Target, a type II toxin-antitoxin system RelE/ParE family toxin from Azospirillum: MPGRVRWTPEAIQTLAGIHDYTMRTWGRQSAASIVSKLRAATRVLREHPRIGRLGQEAGTRELTSIFPFVIVYHVSGEDGWSAGRQDDVEILRIWHGAQEREEPAHEDGEVLAE

Starting binder, an antibody Fv: VH: QVQLQESGPGLVKPSETLSLTCTVSGYTIDHIDDWNWIRQPFGKGLEWMGYIFVVFSGVFNPSLKNRVTISRDTSKNQFSLKLSSVTAADTAVYYCARRDDTDDSVYWGQGTTVTVSS VL: DIQMTQSPSSLSASVGDRVTITCRASQDVGKNLNWYQQKPGKAPKLLIYYTKYLDSGVPSRFSGSGSGTDYTFTISSLQPEDIATYFCQQAYWIPPTFGGGTKLEIK

Backbone model:
């Protein structure tokens, strides 16, 4: 049975921040696309909760498949943390790896594409 | 316990905008779940029109040529569909549906028939 | 759009029979393939999600399998209340798309 993927209030807030930044910088279509991709990237965790690399904080893992974003999550039953059924996943936050510098929108057919 | 109920006009004239509202009870819309509109023309299959989630934006079926707008009113715990420039091909039963992102449970409204006719 | 080809389009079977419905996707859908039951005048009801997992309260006579582009839905022993139209649906690609349906009738 695949695990469940739940988003914490903080995770939702960090996703909202990414949406708002992308909308102000590259417009509504780019913002919708990035949010859709980030959300979709977490679906793999239902079958493969441990596919992400070990995170900087103890007990966390990270997905980095949607550059430059880092999706930080817990797997229930790891390192003493339990928030549901075994192998359920809780998305903790999404970090923009380049928040300390300016970057253009990164989408197929956008500024950085051919 | 979660209940969804569609409401809106059953008859819409061609070229006008179809407008439907889904009222949600037993659950608050402002979660990460998908809040969907799906339609089924008579004798045909189901067509996913689009969904919204949280406070941001929606994902829409590109085959509807950007005629679809989905919005929410968190104060009323409702979300709505607008389909512009309707034709007879838009005659269908329209459903709203919630997909629980945590476990893929799906809660459907009962459906409302919309006829596009002069 | 991902085309979902469902067969057969209709099926007649007796109570107690094993019923099999197939669904073929035009591209790999990553096992994110659902099965719905719809009775006349009612909304679709989710039976199976992610290829093989039963939704809550769904009887164990329903099952699903498959991978890649080819998926199968089975009723192990047909019951009178199983008269309905059955739809597959992929949710891997946007937009999610549905099969054309299989009308199931009792002889």

The site combines helical residues between Ile12 and Glu47, the strand from Arg4 to Trp7 with nearby Asp88, and the N-terminal Met1 and Pro2. It is strongly basic, with Arg39, Arg43 and Arg46 along one helix. Binder residues carry H: for the heavy chain or L: for the light chain, target residues have no prefix, and numbering is sequential along each chain. All structures here are computed, so every effect on binding is a prediction rather than a measurement. Each mutant is compared with the parent, the best design up to that point.

With H:Asp101Phe and H:Asp104Ile, the modelled complex seems more loosely bound. In the parent, these CDR-H3 aspartates form salt bridges, H:Asp101 with Arg39 and H:Asp104 with Arg43 and Arg46. The mutant cannot be placed reliably, so its contacts are unknown. Hydrophobic side chains cannot balance the arginines' charge, a plausible cost that cannot be apportioned between the two mutations. Neither is kept.

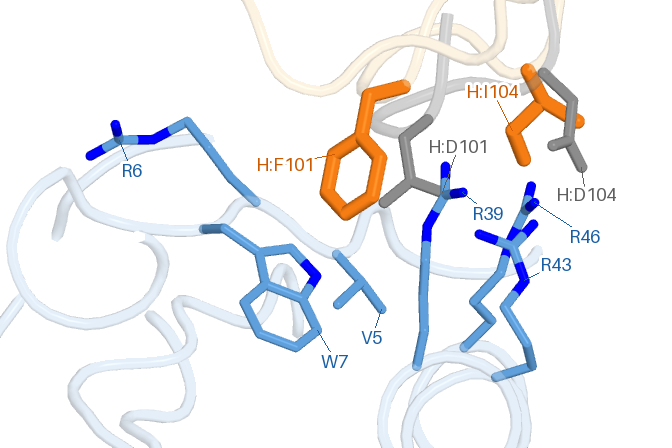
H:Asp101Phe and H:Asp104Ile, overlaid on the parent's pose near Arg39, Arg43 and Arg46, with old side chains gray, new ones orange and target residues blue. Only one of the repeated predictions is pictured each time, with dashes for its possible hydrogen bonds; a bond that most other predictions lack is treated as absent in the text.

Introduced into the binder, H:Thr102Ile compromises the predicted affinity. The parent's threonine, also in CDR-H3, rests against Arg6 on the target's strand. Isoleucine keeps the branched shape and gives up the hydroxyl, but the mutant's position on the target is too uncertain for contacts to explain the loss. Threonine stays.

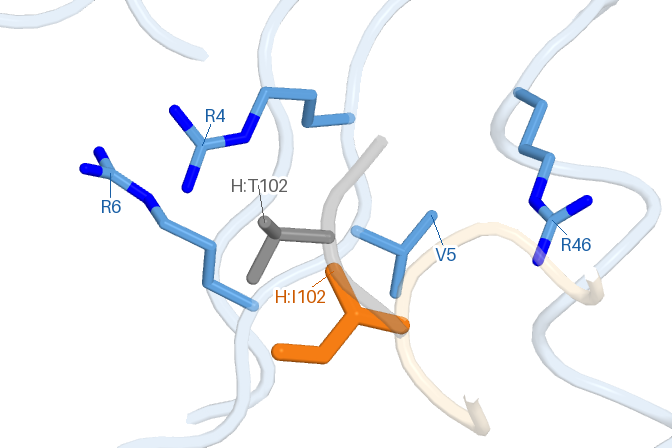
H:Thr102Ile beside Arg4, Val5, Arg6 and Arg46.

The mutant combining H:Asp34Glu and L:Tyr50Leu is predicted to bind more strongly than the parent. In CDR-H1, the longer acid preserves the salt bridge to Arg39. In CDR-L2, the leucine lies against Arg46, whereas the tyrosine lay against Glu47. Glu47 now forms a salt bridge with L:Lys52 and a hydrogen bond with L:Tyr53, and L:Tyr92 meets Ala40. The smaller residue may give its neighbours access to Glu47, although neither mutation is tested alone. Both are carried forward.

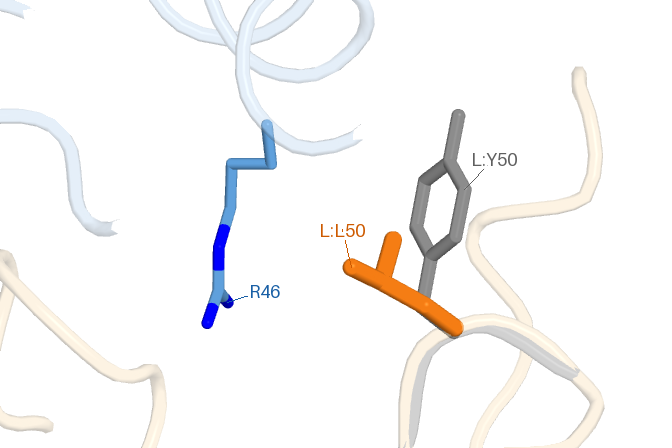
L:Tyr50Leu next to Arg46, with the old binder overlaid on the new pose.

For H:Phe53Leu, the prediction is a probable improvement in binding. Both side chains at this CDR-H2 position lie against Arg39, and the contact between L:Tyr92 and Ala40 disappears. The contacts do not explain the gain, though they suggest that an aromatic ring is unnecessary here. This mutant becomes the parent.

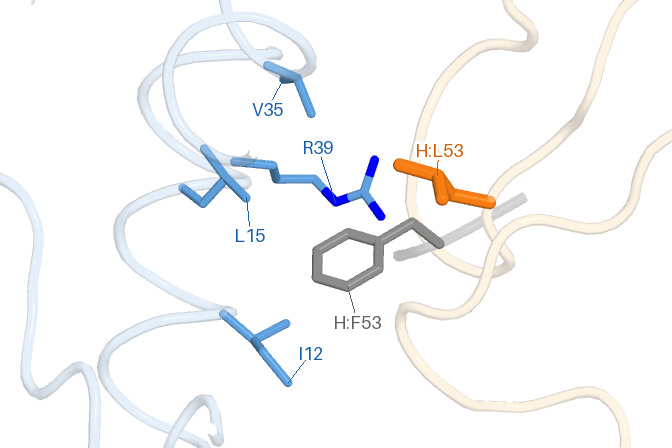
H:Phe53Leu among Ile12, Leu15, Val35 and Arg39.

With H:Asp103Leu, the computed complex seems far more loosely bound. Leucine still touches Arg4, but the backbone hydrogen bond from this position to Arg46 is gone. The loss spreads through CDR-H3: H:Glu34 in CDR-H1 gains a salt bridge with Arg43, but H:Asp101 gives up hydrogen bonds to Trp7 and Arg43, and H:Thr102 loses its main-chain pairing with Val5. The aspartate may help shape the loop as well as offset the site's positive charge, and it is retained.

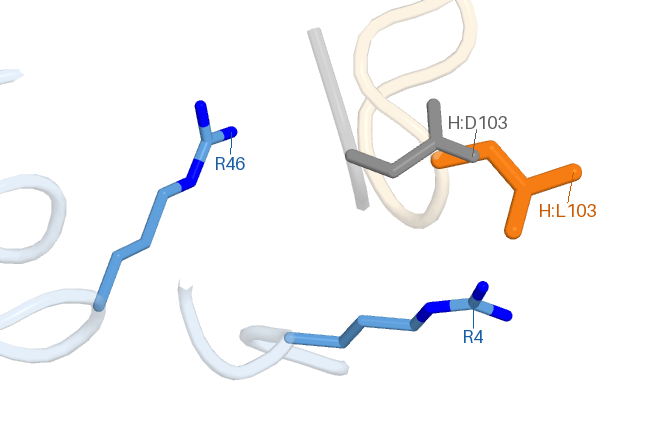
H:Asp103Leu near Arg4 and Arg46.

H:Asp104Leu lowers the predicted affinity. Salt bridges to Arg43 and Arg46 give way to simple contact with Arg46, while H:Asp101 loses its own salt bridge to Arg43 and the pairing with Val5 breaks. New backbone hydrogen bonds to these two arginines apparently cannot substitute for charge complementarity. The parent is unchanged.

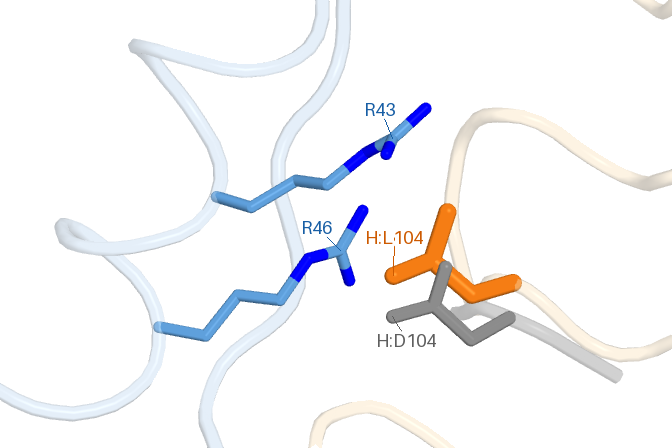
H:Asp104Leu beside Arg43 and Arg46.

The H:Asp101Glu mutant is expected to bind the target more strongly than the parent. Glutamate keeps the salt bridges to Arg39 and Arg43, although the aspartate's hydrogen bond to Trp7 and backbone bond to Arg43 are absent, as is the backbone bond from H:Ile32 to Arg39. The contacts alone do not account for the gain; the extra methylene may let the carboxylate meet the arginines with less strain. The mutation is kept.

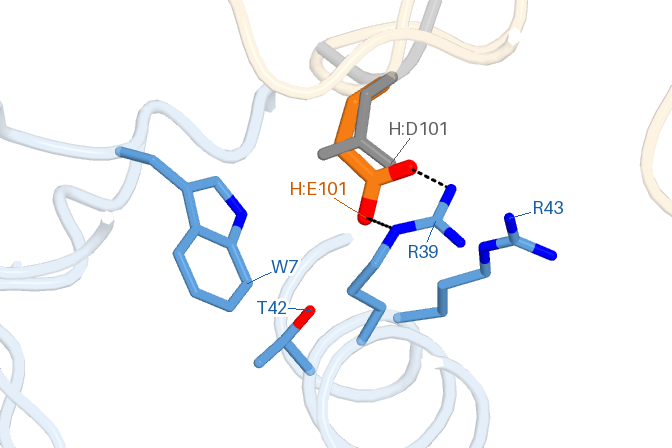
H:Asp101Glu among Trp7, Arg39, Thr42 and Arg43.

For H:Ile32Asn with L:Ala91Asn, the models indicate a probable impairment. In CDR-H1, asparagine keeps the isoleucine's contact with Trp7 and adds a hydrogen bond to its backbone. In CDR-L3, L:Asn91 makes a backbone hydrogen bond to Arg43, where alanine had no stable contact. However, the binder shifts on the target, separating H:Tyr51 from Arg39 and H:Ser57 from His19. The new bonds seem to come at the expense of established ones, and both mutations are dropped.

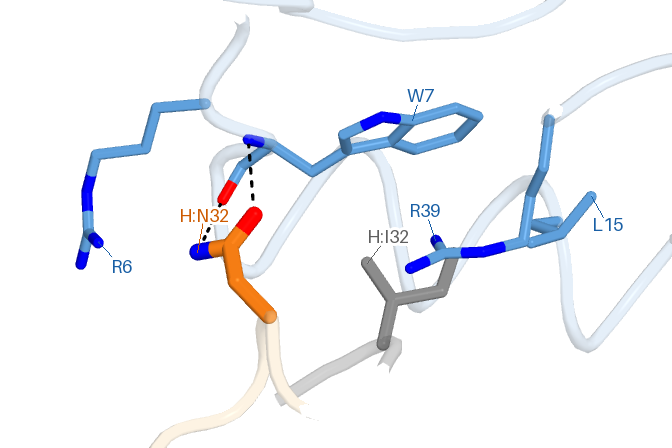
H:Ile32Asn near Arg6, Trp7, Leu15 and Arg39.

With L:Tyr92Leu, the modelled complex seems about as tightly bound as before. Neither side chain at this CDR-L3 position touches the target consistently, which suits a neutral result, and a new contact between H:Ser57 and Ala32 brings no evident benefit. The parent stays as it is.

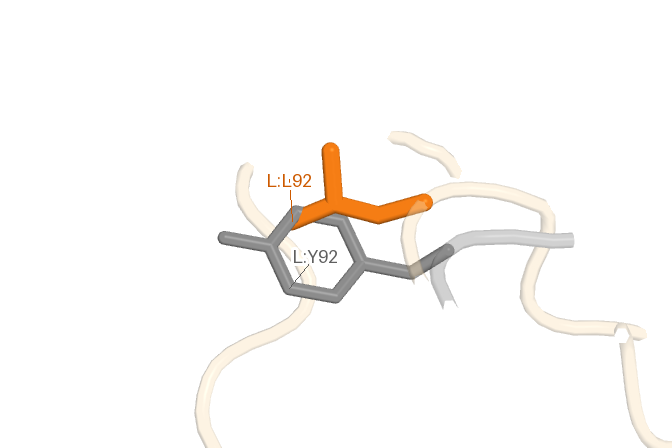
L:Tyr92Leu, with no target residue close enough to be drawn.

Introduced together, H:Thr102Tyr, L:Gly30Ser and L:Tyr92Leu improve the predicted affinity. Tyrosine preserves the threonine's main-chain pairing with Val5 and its contacts with Val5 and Arg6. It also reaches Arg4, lying against it and hydrogen bonding to it, and makes a backbone hydrogen bond to Arg46. A ring with a polar tip suits arginine's flat, charged head. Elsewhere, H:His31 meets Ile12 and H:Ile32 regains its bond to Arg39, while H:Asp103 and H:Asp104 lose their bonds to Arg46. Neither light-chain position contacts the target steadily, so the tyrosine is a plausible source of the gain, but it is not isolated. All three pass into the new parent.

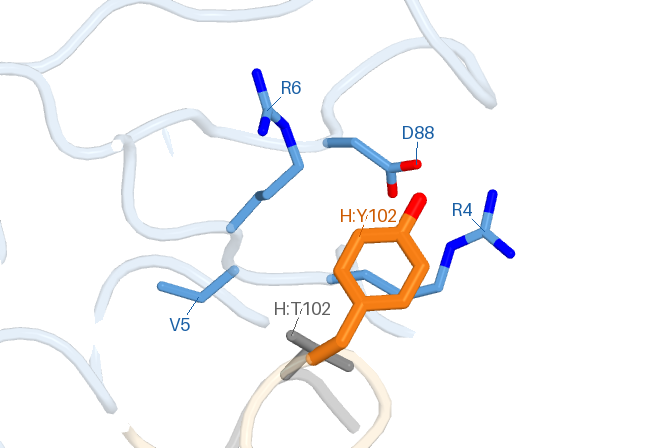
H:Thr102Tyr beside Arg4, Val5, Arg6 and Asp88.

The H:Val59Arg mutant is predicted to bind less strongly than the parent. Valine in CDR-H2 only grazes Ala32, whereas arginine lies against it and hydrogen bonds to Ser36. Yet this parent's hydrogen bonds from H:Glu101 to Trp7 and from L:Asn32 to Arg43 are lost. Those losses, perhaps with the added positive charge facing a basic target, may outweigh the local gain. Valine stays.

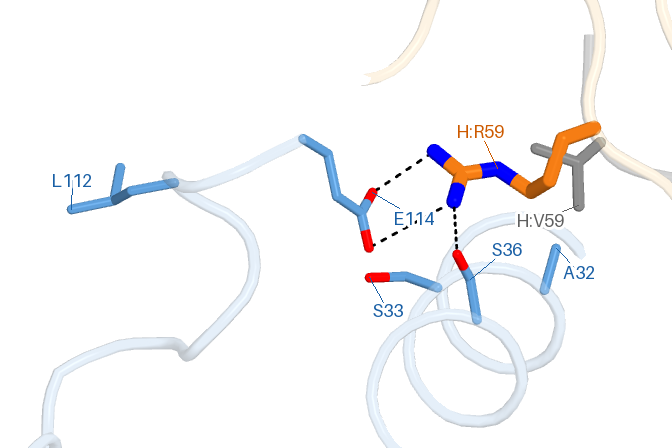
H:Val59Arg near Ala32, Ser33 and Ser36.

For H:Phe56Tyr, H:Asp104Ser and L:Tyr53Leu together, a large impairment of binding is predicted. The CDR-H2 phenylalanine sits against Leu15, Ala16, His19 and Val35, but tyrosine retains only Ala16, perhaps because its hydroxyl fits poorly in this largely nonpolar patch. H:Ser104 hydrogen bonds to Arg46 but cannot reproduce the salt bridge to Arg43. L:Leu53 still touches Pro2 and Glu47 but loses Met1 and the hydrogen bond to Glu47. H:Tyr51 and H:Ser57 also lose their bonds to Arg39 and His19. Any of the mutations could contribute, and none is kept.

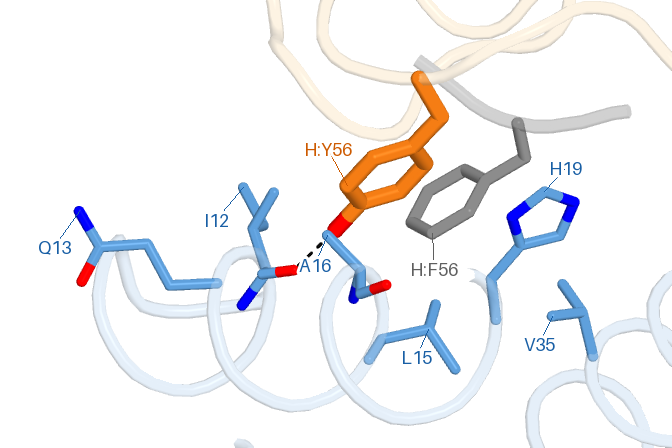
H:Phe56Tyr among Ile12, Leu15, Ala16, His19 and Val35.

With H:Ile32Leu, the computed complex seems much more loosely bound. Leucine keeps both the contact with Trp7 and the backbone hydrogen bond to Arg39; elsewhere, L:Leu50 picks up Glu47 and H:Asp104 loses touch with Arg46. These small changes do not explain so large a drop. Isoleucine's β-branched shape, which asparagine also lacks, may matter for the fit or for the loop's conformation. It is retained.

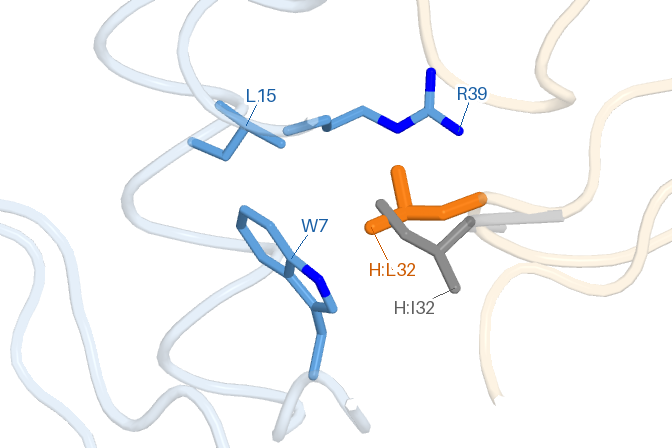
H:Ile32Leu beside Trp7, Leu15 and Arg39.

Introduced together, H:Ser57Asp, L:Tyr49Trp and L:Tyr53Gly severely compromise the predicted affinity. Serine in CDR-H2 hydrogen bonds to His19 through both side chain and backbone and touches Ala32, whereas aspartate merely brushes His19 and Met23. The framework tryptophan keeps the tyrosine's contact with Pro2 and adds Arg46. Glycine, lacking a side chain, abandons Met1, Pro2 and the hydrogen bond to Glu47. Losing hold at both ends of the site is a likely cause, though the individual effects are unresolved. The parent is unchanged.

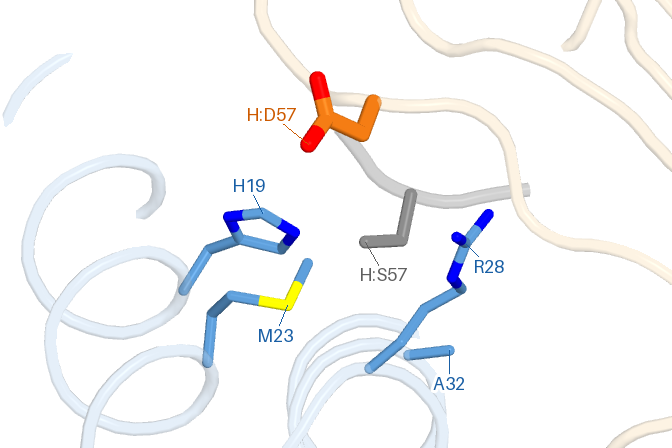
H:Ser57Asp near His19, Met23, Arg28 and Ala32.

The H:Asp103Phe mutant is expected to bind far less strongly than the parent. Phenylalanine touches Arg4 as aspartate does, but neighbouring H:Tyr102 loses its hydrogen bond to Arg4 and its main-chain pairing with Val5. Leucine at this position also broke that pairing, which suggests that the small acid helps hold CDR-H3 against the strand. Aspartate stays.

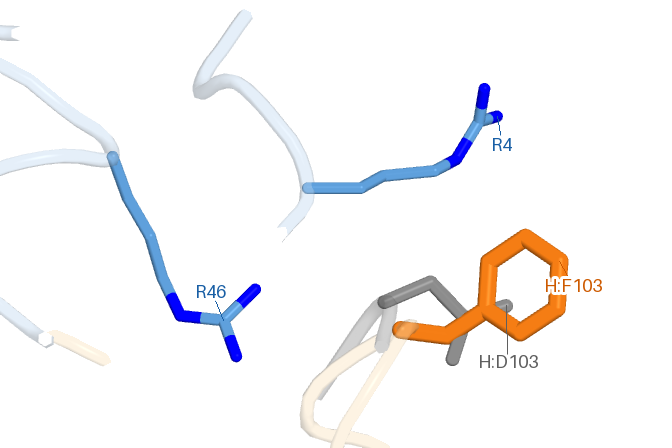
H:Asp103Phe near Arg4 and Arg46.

For H:Ser57Val, H:Tyr102Arg and L:Asn32Tyr together, the prediction is again a large impairment. Valine touches His19 without the serine's hydrogen bonds. H:Arg102 keeps the pairing with Val5 but loses Arg6 and the backbone bond to Arg46, and puts a positive charge beside Arg4, where tyrosine made a hydrogen bond. In CDR-L1, L:Tyr32 exchanges the hydrogen bond to Arg43 for one to the Ala40 backbone and a contact with Val44. Repulsion and lost hydrogen bonds probably both contribute, and none of these mutations is kept.

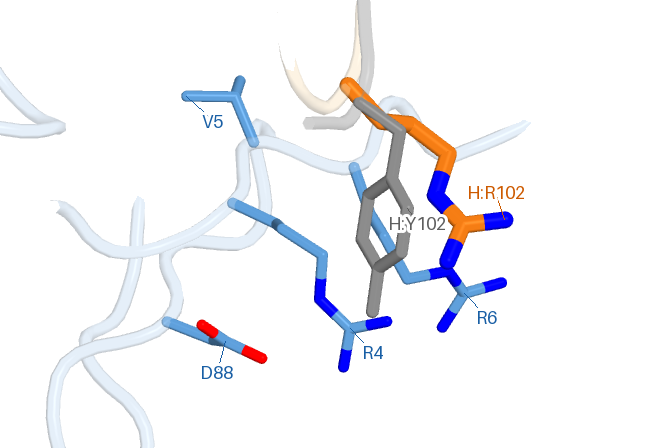
H:Tyr102Arg beside Arg4, Val5, Arg6 and Asp88.

The best design overall carries H:Asp34Glu, H:Phe53Leu, H:Asp101Glu, H:Thr102Tyr, L:Gly30Ser, L:Tyr50Leu and L:Tyr92Leu. It is predicted to bind far more strongly than the starting binder, with a confidently modelled interface.

Final binder: VH: QVQLQESGPGLVKPSETLSLTCTVSGYTIDHIDEWNWIRQPFGKGLEWMGYILVVFSGVFNPSLKNRVTISRDTSKNQFSLKLSSVTAADTAVYYCARRDEYDDSVYWGQGTTVTVSS VL: DIQMTQSPSSLSASVGDRVTITCRASQDVSKNLNWYQQKPGKAPKLLIYLTKYLDSGVPSRFSGSGSGTDYTFTISSLQPEDIATYFCQQALWIPPTFGGGTKLEIK

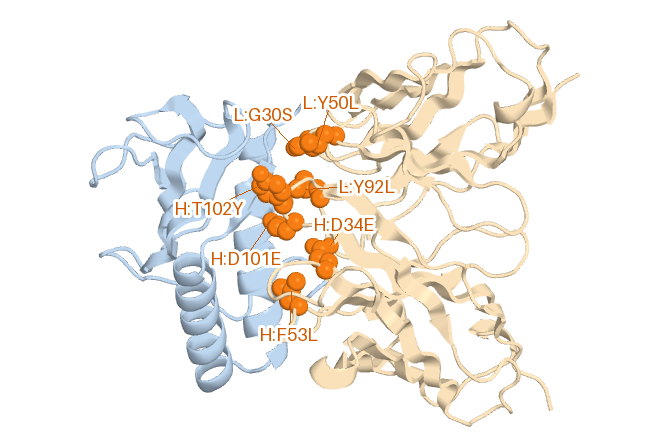
The whole final complex, with the target pale blue, the binder pale orange and side chains that differ from the start as orange spheres.

The predictions favor a binder that meets the arginine-rich helix with acids: H:Glu34 at Arg39, H:Glu101 at Arg39 and Arg46, and H:Asp104 at Arg43. Along the strand, they favor a main-chain pairing with Val5, with the polar aromatic H:Tyr102 against Arg4 and Arg6 and the small acid H:Asp103 beside it. Nonpolar contacts come from β-branched H:Ile32 on Trp7, H:Leu53 along Arg39, and H:Phe56 on the patch around Leu15 and Val35. At the edges, the preferred design uses H:Ser57 to hydrogen bond with His19, and L:Leu50 and L:Tyr53 to cover the N terminus, Arg46 and Glu47. Support is firmest for H:Ile32, H:Leu53, H:Glu101, H:Asp103 and H:Asp104, each compared with an alternative in a single mutant. The predictions disfavor hydrophobic replacements for the CDR-H3 acids, added arginines facing this basic surface, and new contacts gained at the cost of established ones.